Q: The target is a virion structural protein.

Target sequence: MAVSATAVAAILAVKATTKEEGRTVAEQIESSISDILIDKISAYRNSDQHRKLVNRLRRDRELDVAEFISRIQLDIALNVLPEVEVLLESHRDQLTEEEFDRLVANLQHFVQRIIAK

Starting binder sequence: DLSDKEEEIIETIKKYDYRIRVLLRFLKLRLENNKNSSEKFRKEIIKGFSEKIKKLQKELDDYLKKALN

Predicted starting complex, target first:
């Protein structure tokens, strides 16, 4: 089978892209959902609902700093994580049960890292 | 032999089951991350996720009542 210079160039371009995307289908789904979640978290942090909660918590003199942070993080999680369940459900026929369990845990840790900042 | 309607009902049940399982796993993981948090705050975590789950259960129940009548 003869291989042209154009075919070799295409293979090398795929390999270079594949370094970035040397991932299973489940990892690609995780990456796509993670990118969406960054935008959703940012949008929710700037929402009137979240800002009103933050202002109310700032006035509560009985909250220490750790409780203040934890309540802000919970508000973000409760209003962003339902987006994950919808997005993940749309991919459910592409995932085994083991991939599902790993993906949910990974996305939870990702969200927690982002909202902890 | 399943009709198109029966297939839709089964698929809808599967969709809601999957979504509820995701929320339950998030609840479990968030409680683990907050093992040292106050009992009051841990109850707030449970309440928040429970309300989200109950909403999905009600949506499914309402769908089934309509679809099976």

A: All structures and outcomes here are model predictions, with no experimental measurement behind them.

Q: Which direction does affinity for the target move with the binder substitution K15A?

A: It is predicted to stay about where it is. K15, on the binder's first helix, rests against the target's E89, and alanine keeps that contact, which suggests the long, charged side chain adds little. The starting design remains the template, the best design so far on which each variant is built.

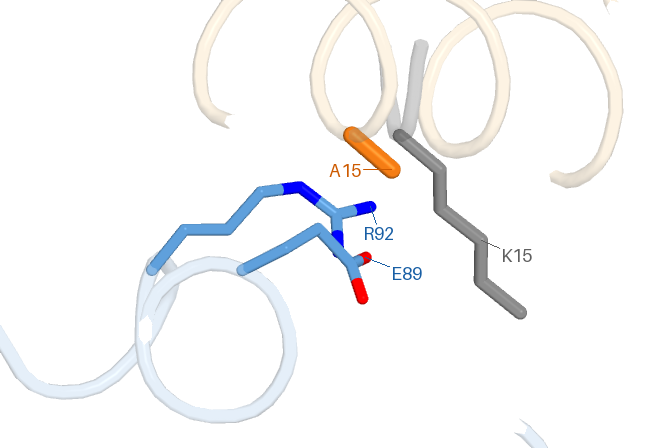
K15A beside target E89 and R92, with the old side chain in gray, the new one in orange and target residues in blue. Here and below, any dashes link polar atoms that lie close in one sampled model; the text follows the consensus of the predictions, so the two can differ.

Q: Briefly, what do K15D and F41H together do to binding?

A: They are predicted to impair it severely. In the template, K15 touches target E89, and F41, on the second helix, lies against target S70, R71 and L74. The variant has no reliable placement on the target. Aspartate may repel E89, and histidine is more polar than phenylalanine, but their effects cannot be separated.

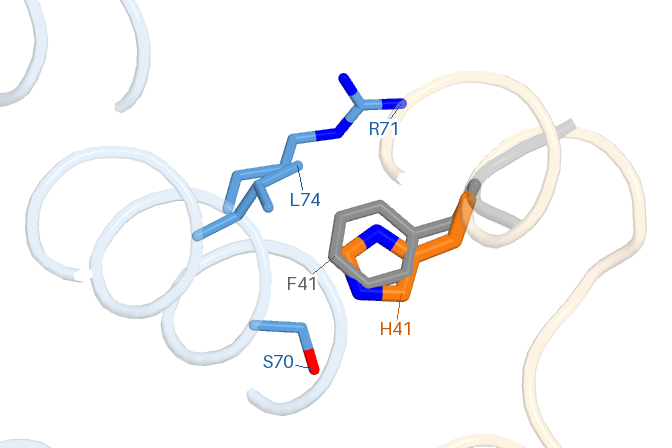
F41H overlaid on the template's pose, with target S70, R71 and L74.

Q: How would you characterise the effect of Y18M with F49N?

A: Very unfavourable: predicted binding suffers badly. Binder Y18 normally sits among target L88, E89, R92 and F100, while binder F49 covers target L78 and L81. With both rings gone, no convincing complex emerges. Lost hydrophobic packing on both helices is a likely cause.

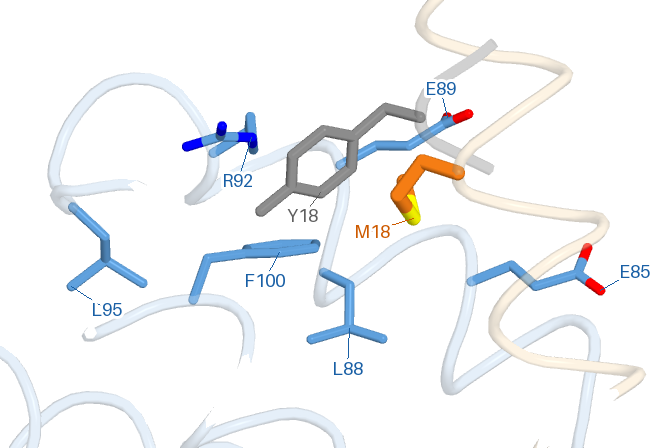
Y18M among target E85, L88, E89, R92, L95 and F100.

Q: Is binding lost with E11H and F41V?

A: Yes, predicted binding declines sharply, and the binder's position becomes uncertain. Histidine cannot supply the negative charge with which binder E11 forms a salt bridge to target R92. Valine probably lacks the reach of F41 across target S70, R71 and L74. Either loss could be responsible.

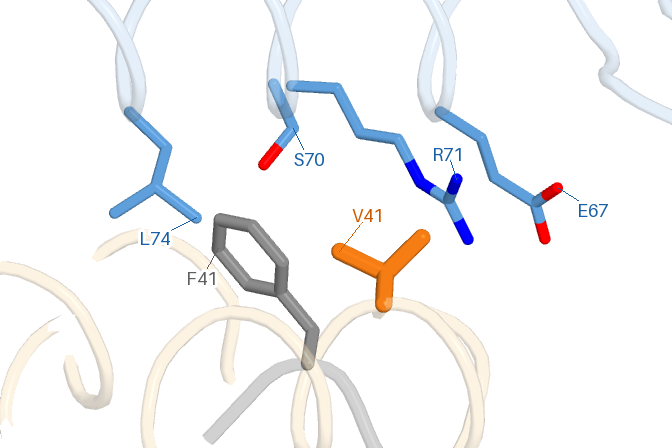
F41V near target E67, S70, R71 and L74.

Q: Which way does affinity move with R19N and F41E?

A: Steeply downward, in the prediction. Binder R19 lies along target E85 and E89 and pairs its charge with E85, which a short, neutral asparagine cannot do. Glutamate at 41 would put a charge where a ring meets the target's hydrophobic L74. These are inferences from the template, since the variant yields no dependable bound structure.

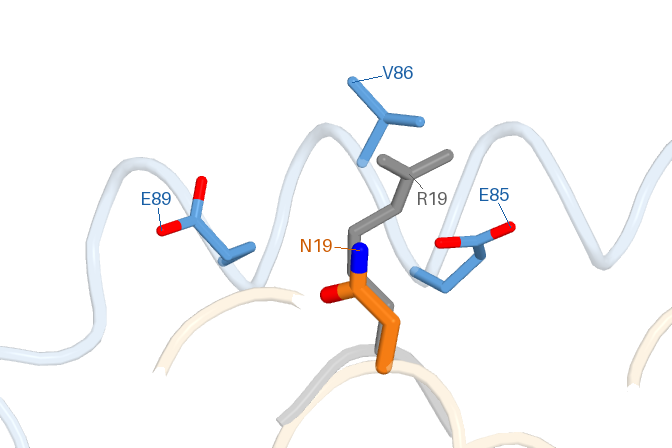
R19N superimposed on the template's pose, with target E85, V86 and E89.

Q: In brief, how do L23A and N33Q affect binding?

A: They improve predicted binding greatly. Both are on the first helix. L23 presses against the target's charged E85, whereas A23 meets target L81, a more natural partner for a nonpolar group. N33 only grazes target Q108 and Q112, while the longer glutamine rests against Q112 and hydrogen-bonds to it.

Elsewhere, binder R30 gains contact with target Q108, binder K52 trades target P82 for L81, and binder E11 comes near the like-charged target E89. Neither substitution can be credited alone, and both enter the template.

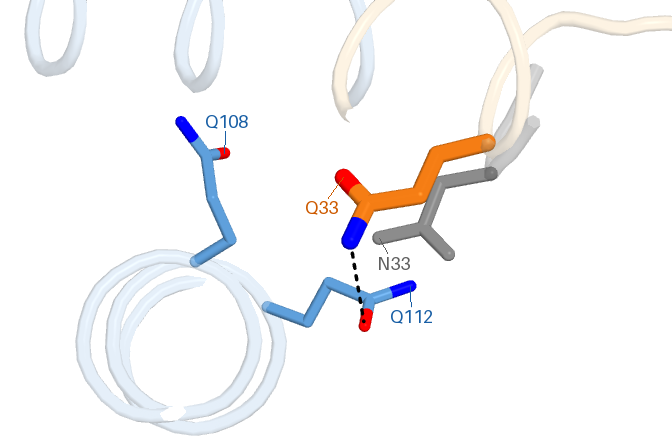
N33Q beside target Q108 and Q112.

Q: Characterise the effect of E44K with K52Y.

A: Strongly unfavourable for modelled binding. On the second helix, E44 forms a salt bridge with target R71, and lysine puts a positive charge beside that arginine instead. At binder position 52, lysine's contacts with target L78 and L81 give way to a tyrosine that lies on L81 and P82 and hydrogen-bonds to E85. Those new contacts look reasonable, so the charge reversal is the likelier cause, though it is not isolated.

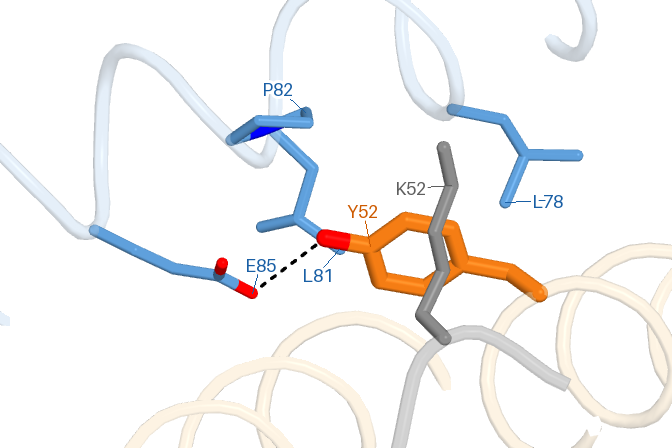
K52Y with target L78, L81, P82 and E85.

Q: Does the binder lose affinity with R25W and Q33T?

A: Yes, affinity is expected to decline. Binder R25 bridges to target D101 and touches F100 and V104, whereas tryptophan lies against target A105 and Q108. Binder R21 switches its salt bridge from target E97 to D101, and binder R19 loses its bridge to target E85. Threonine keeps the hydrogen bond to target Q112, so the disturbed charge pairing may matter more.

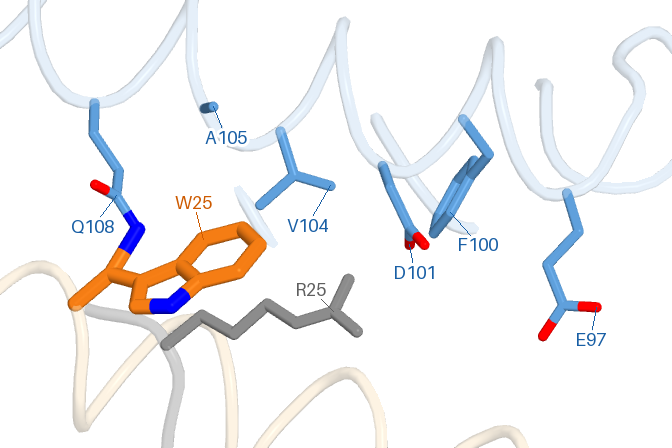
R25W among target E97, F100, D101, V104, A105 and Q108.

Q: Where does affinity go with F49L?

A: Far downward, by prediction, with no trustworthy bound arrangement left. Leucine is still hydrophobic, so that property alone seems insufficient at this position. The target's L78 and L81 probably need the broad face of the phenylalanine ring.

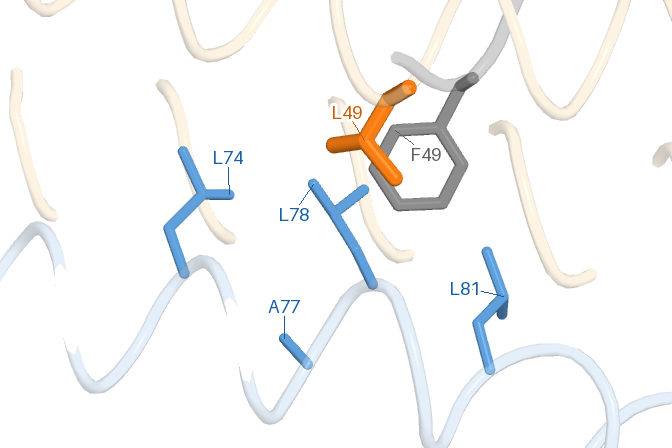
F49L near target L74, A77, L78 and L81.

Q: Briefly: F26H with E44V, and binding?

A: The pair is predicted to impair it heavily, and the binder cannot be placed with confidence. F26, on the first helix, occupies a hydrophobic patch formed by target L81, V84 and V104, which should suit a polar histidine poorly. Valine at 44 also cannot form the salt bridge to target R71, so both may contribute.

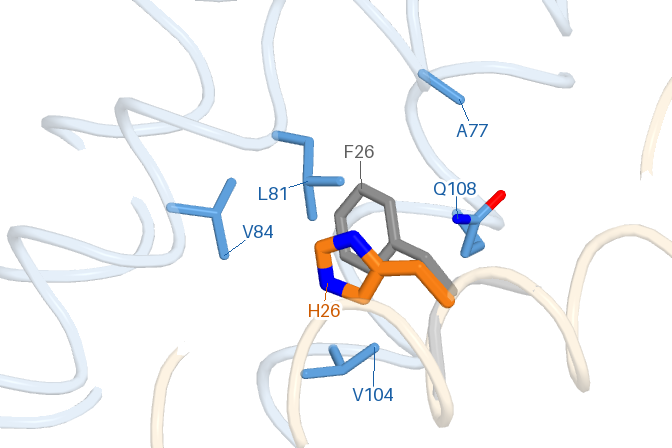
F26H laid onto the template's pose, with target A77, L81, V84, V104 and Q108.

Q: What is the effect of F41L on its own?

A: Unfavourable: computed binding suffers. Phenylalanine spans target S70, R71 and L74, but leucine retains only R71, and binder K40 now sits near that arginine's like charge. As at position 49, an aliphatic side chain appears to cover less of the target than the ring does.

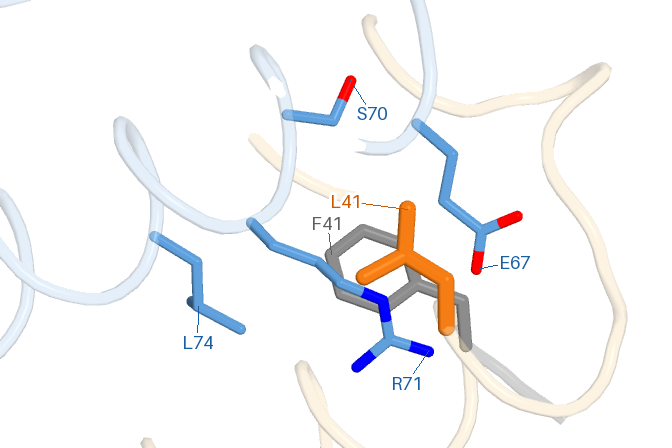
F41L beside target E67, S70, R71 and L74.

Q: Is binding lost with I45S?

A: Yes, predicted binding falls steeply, and no credible complex remains. I45 lies between F41 and F49 on the same face of the binder's second helix, against target L74. A small, polar serine probably breaks this hydrophobic strip in the middle.

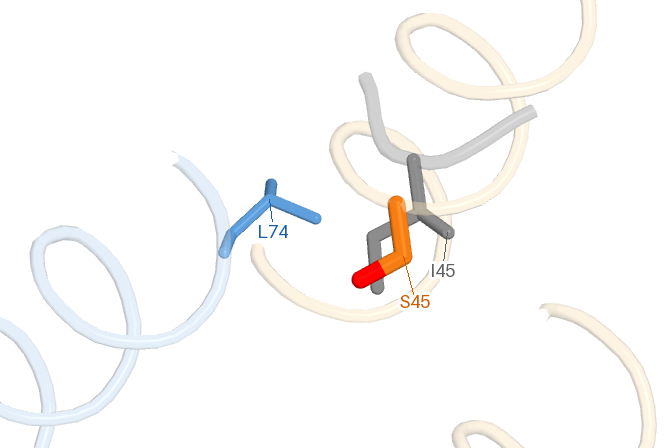
I45S next to target L74.

Q: In which direction do V22M and F41S move affinity?

A: Sharply downward, in the model. V22, on the first helix, fits against target E85, L88 and F100. Methionine leaves F100, reaches target V84 and V104, and makes a backbone hydrogen bond with Q108. Serine at 41 exchanges the ring's packing for a hydrogen bond to target E67, and binder E11 and Y18 both lose target R92. The new polar contacts apparently cannot repay those losses.

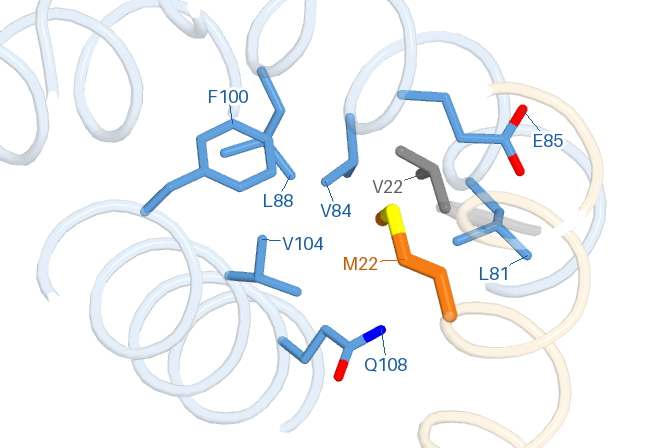
V22M among target L81, V84, E85, L88, F100, V104 and Q108.

Q: In short, what does K15A do to binding on the current template?

A: It improves predicted binding. Alanine touches target E89 as lysine does, but binder E11 no longer sits close to that glutamate. This like-charge approach is absent from the starting design and arrives with L23A and N33Q, so relieving it may explain why a substitution that is neutral there helps here. K15A joins the template.

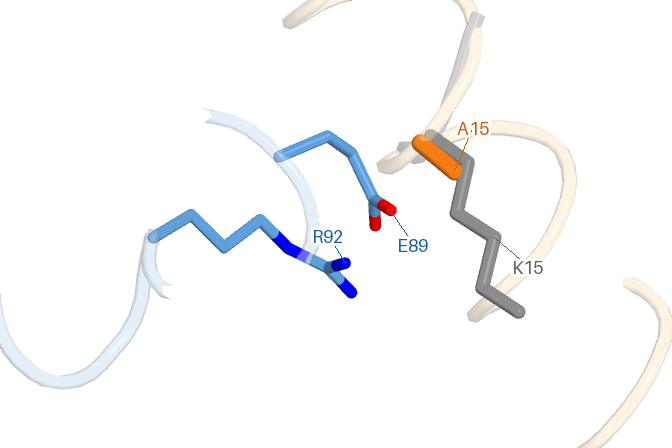
K15A with target E89 and R92.

Q: Characterise what R19F and A23V do to binding.

A: Their predicted effect is highly unfavourable. Phenylalanine still lies on target E85 and E89 but cannot form arginine's salt bridge, and valine still touches target L81, with more bulk. The whole binder shifts: its E11, Y18 and V22 lose their links to target R92, E89 and E85 respectively, although its F26 gains target Q108. Lost charge pairing, crowding at 23 or both could drive the movement.

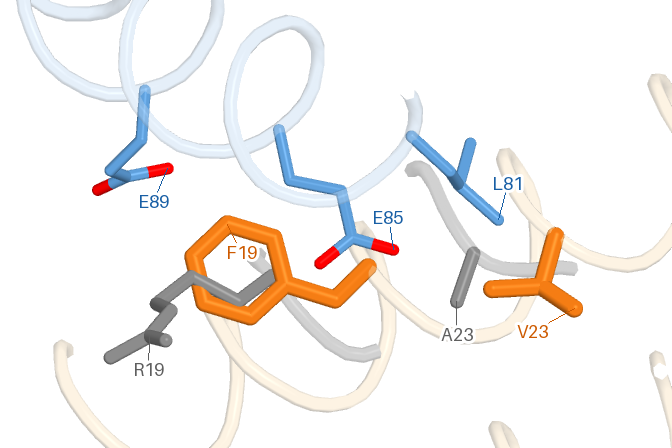
R19F and A23V beside target L81, E85 and E89.

Q: Is any binding lost with V22L and I45V?

A: Yes, a great deal, according to the prediction. Leucine at 22 keeps valine's partners and adds target L81, V84 and V104, while binder A23 loses its contact with L81. Valine at 45 still meets target L74. The contacts do not clearly explain the drop, though crowding at 22 or thinner packing at 45 is possible.

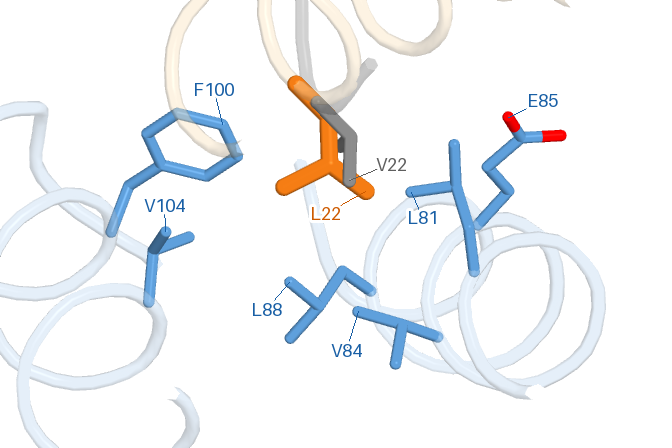
V22L among target L81, V84, E85, L88, F100 and V104.

Q: Which way does R30Q take affinity?

A: Downward, as modelled. In this template, R30 on the first helix hydrogen-bonds to target Q73 and lies against Q73, A77 and Q108. Glutamine only brushes target L74, A77 and Q108, which suggests that the position needs arginine's reach.

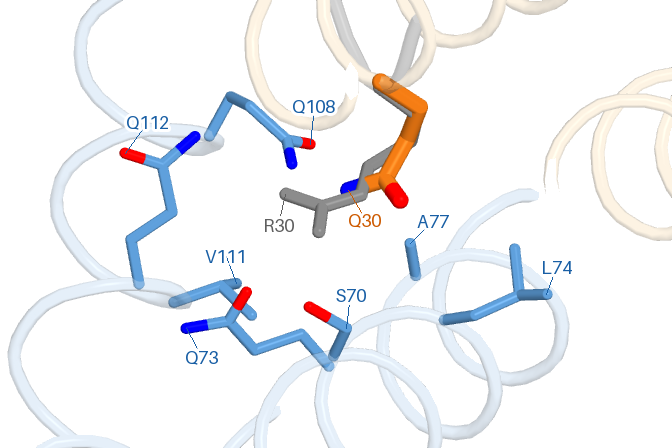
R30Q with target residues including Q73, L74, A77, Q108 and Q112.

Q: Briefly, how does binding respond to L24K and K52H?

A: It is predicted to improve. Binder position 24 makes no lasting target contact with either side chain. K52 lies on target L78 and L81 and hydrogen-bonds to the L78 backbone, whereas histidine settles against target L81, P82 and E85 and hydrogen-bonds to E85.

Elsewhere, binder R21 gains target F100, binder F26 gains target Q108, and binder R30 moves its hydrogen bond from target Q73 to Q112. Binder A23 and L29 lose target L81 and V104 respectively. Histidine is the more obvious contributor, but tyrosine makes similar contacts in the poorly ranked variant with E44K, and L24K may help indirectly. Both substitutions enter the template.

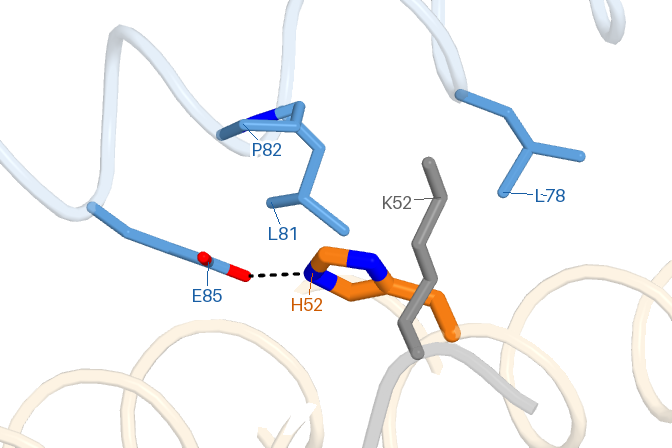
K52H beside target L78, L81, P82 and E85.

Q: How would you describe the effect of R21N?

A: Unfavourable: expected binding weakens. R21, on the first helix, forms a salt bridge with target E97 and leans on F100. Asparagine has no charge to pair with E97 and hardly reaches F100. Binder R19 picks up a contact with target V86, which apparently does not compensate.

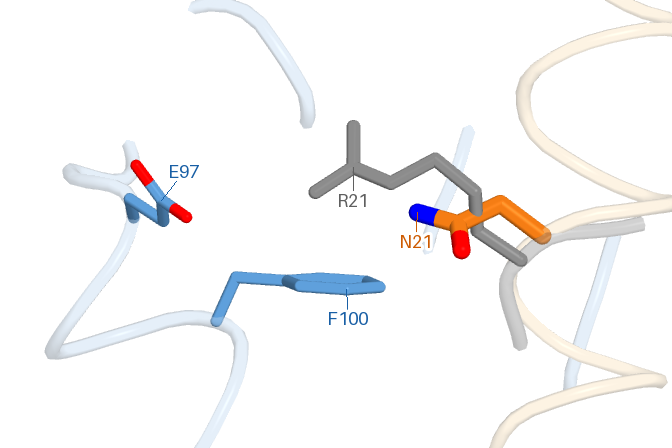
R21N near target E97 and F100.

Q: Which design comes out best overall?

A: The template carrying K15A, L23A, L24K, N33Q and K52H. It is predicted to bind far better than the start, and its interface is modelled with confidence.

Final binder sequence: DLSDKEEEIIETIKAYDYRIRVAKRFLKLRLEQNKNSSEKFRKEIIKGFSEHIKKLQKELDDYLKKALN

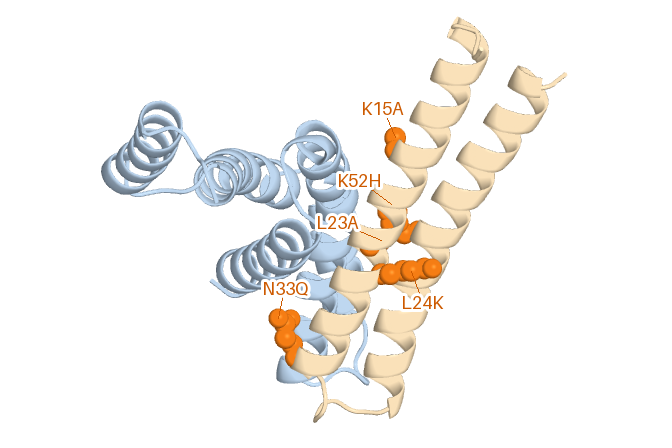
The whole final complex, with the target in pale blue, the binder in pale orange and side chains that differ from the start as orange spheres.

Q: What does this target want from a binder?

A: The predictions favor a hydrophobic face spanning both binder helices. The clearest evidence is on the second helix, where F41, I45 and F49 cover the target's L74, L78 and L81. Even leucine falls short of either ring, and serine is a poor replacement for isoleucine. On the first helix, Y18, V22 and F26 cover the patch around target V84, L88, F100 and V104. Rings at 18 and 26 with a compact residue at 22 appear preferred, though that evidence comes only from paired substitutions.

Around this core, the predictions favor long, complementary polar side chains. Binder R19, R21 and R25 pair with target E85, E97 and D101, binder E11 pairs with target R92, and binder R30 reaches target Q112. The best design also has alanines at 15 and 23, a glutamine at 33 that now hydrogen-bonds to target Q108 and H109, and a histidine at 52 that hydrogen-bonds to target E85.

The changes to avoid are shrinking the aromatic residues or making them polar, replacing the arginines with neutral side chains, and probably adding bulk at 22 or 23 or more positive charge beside target R71.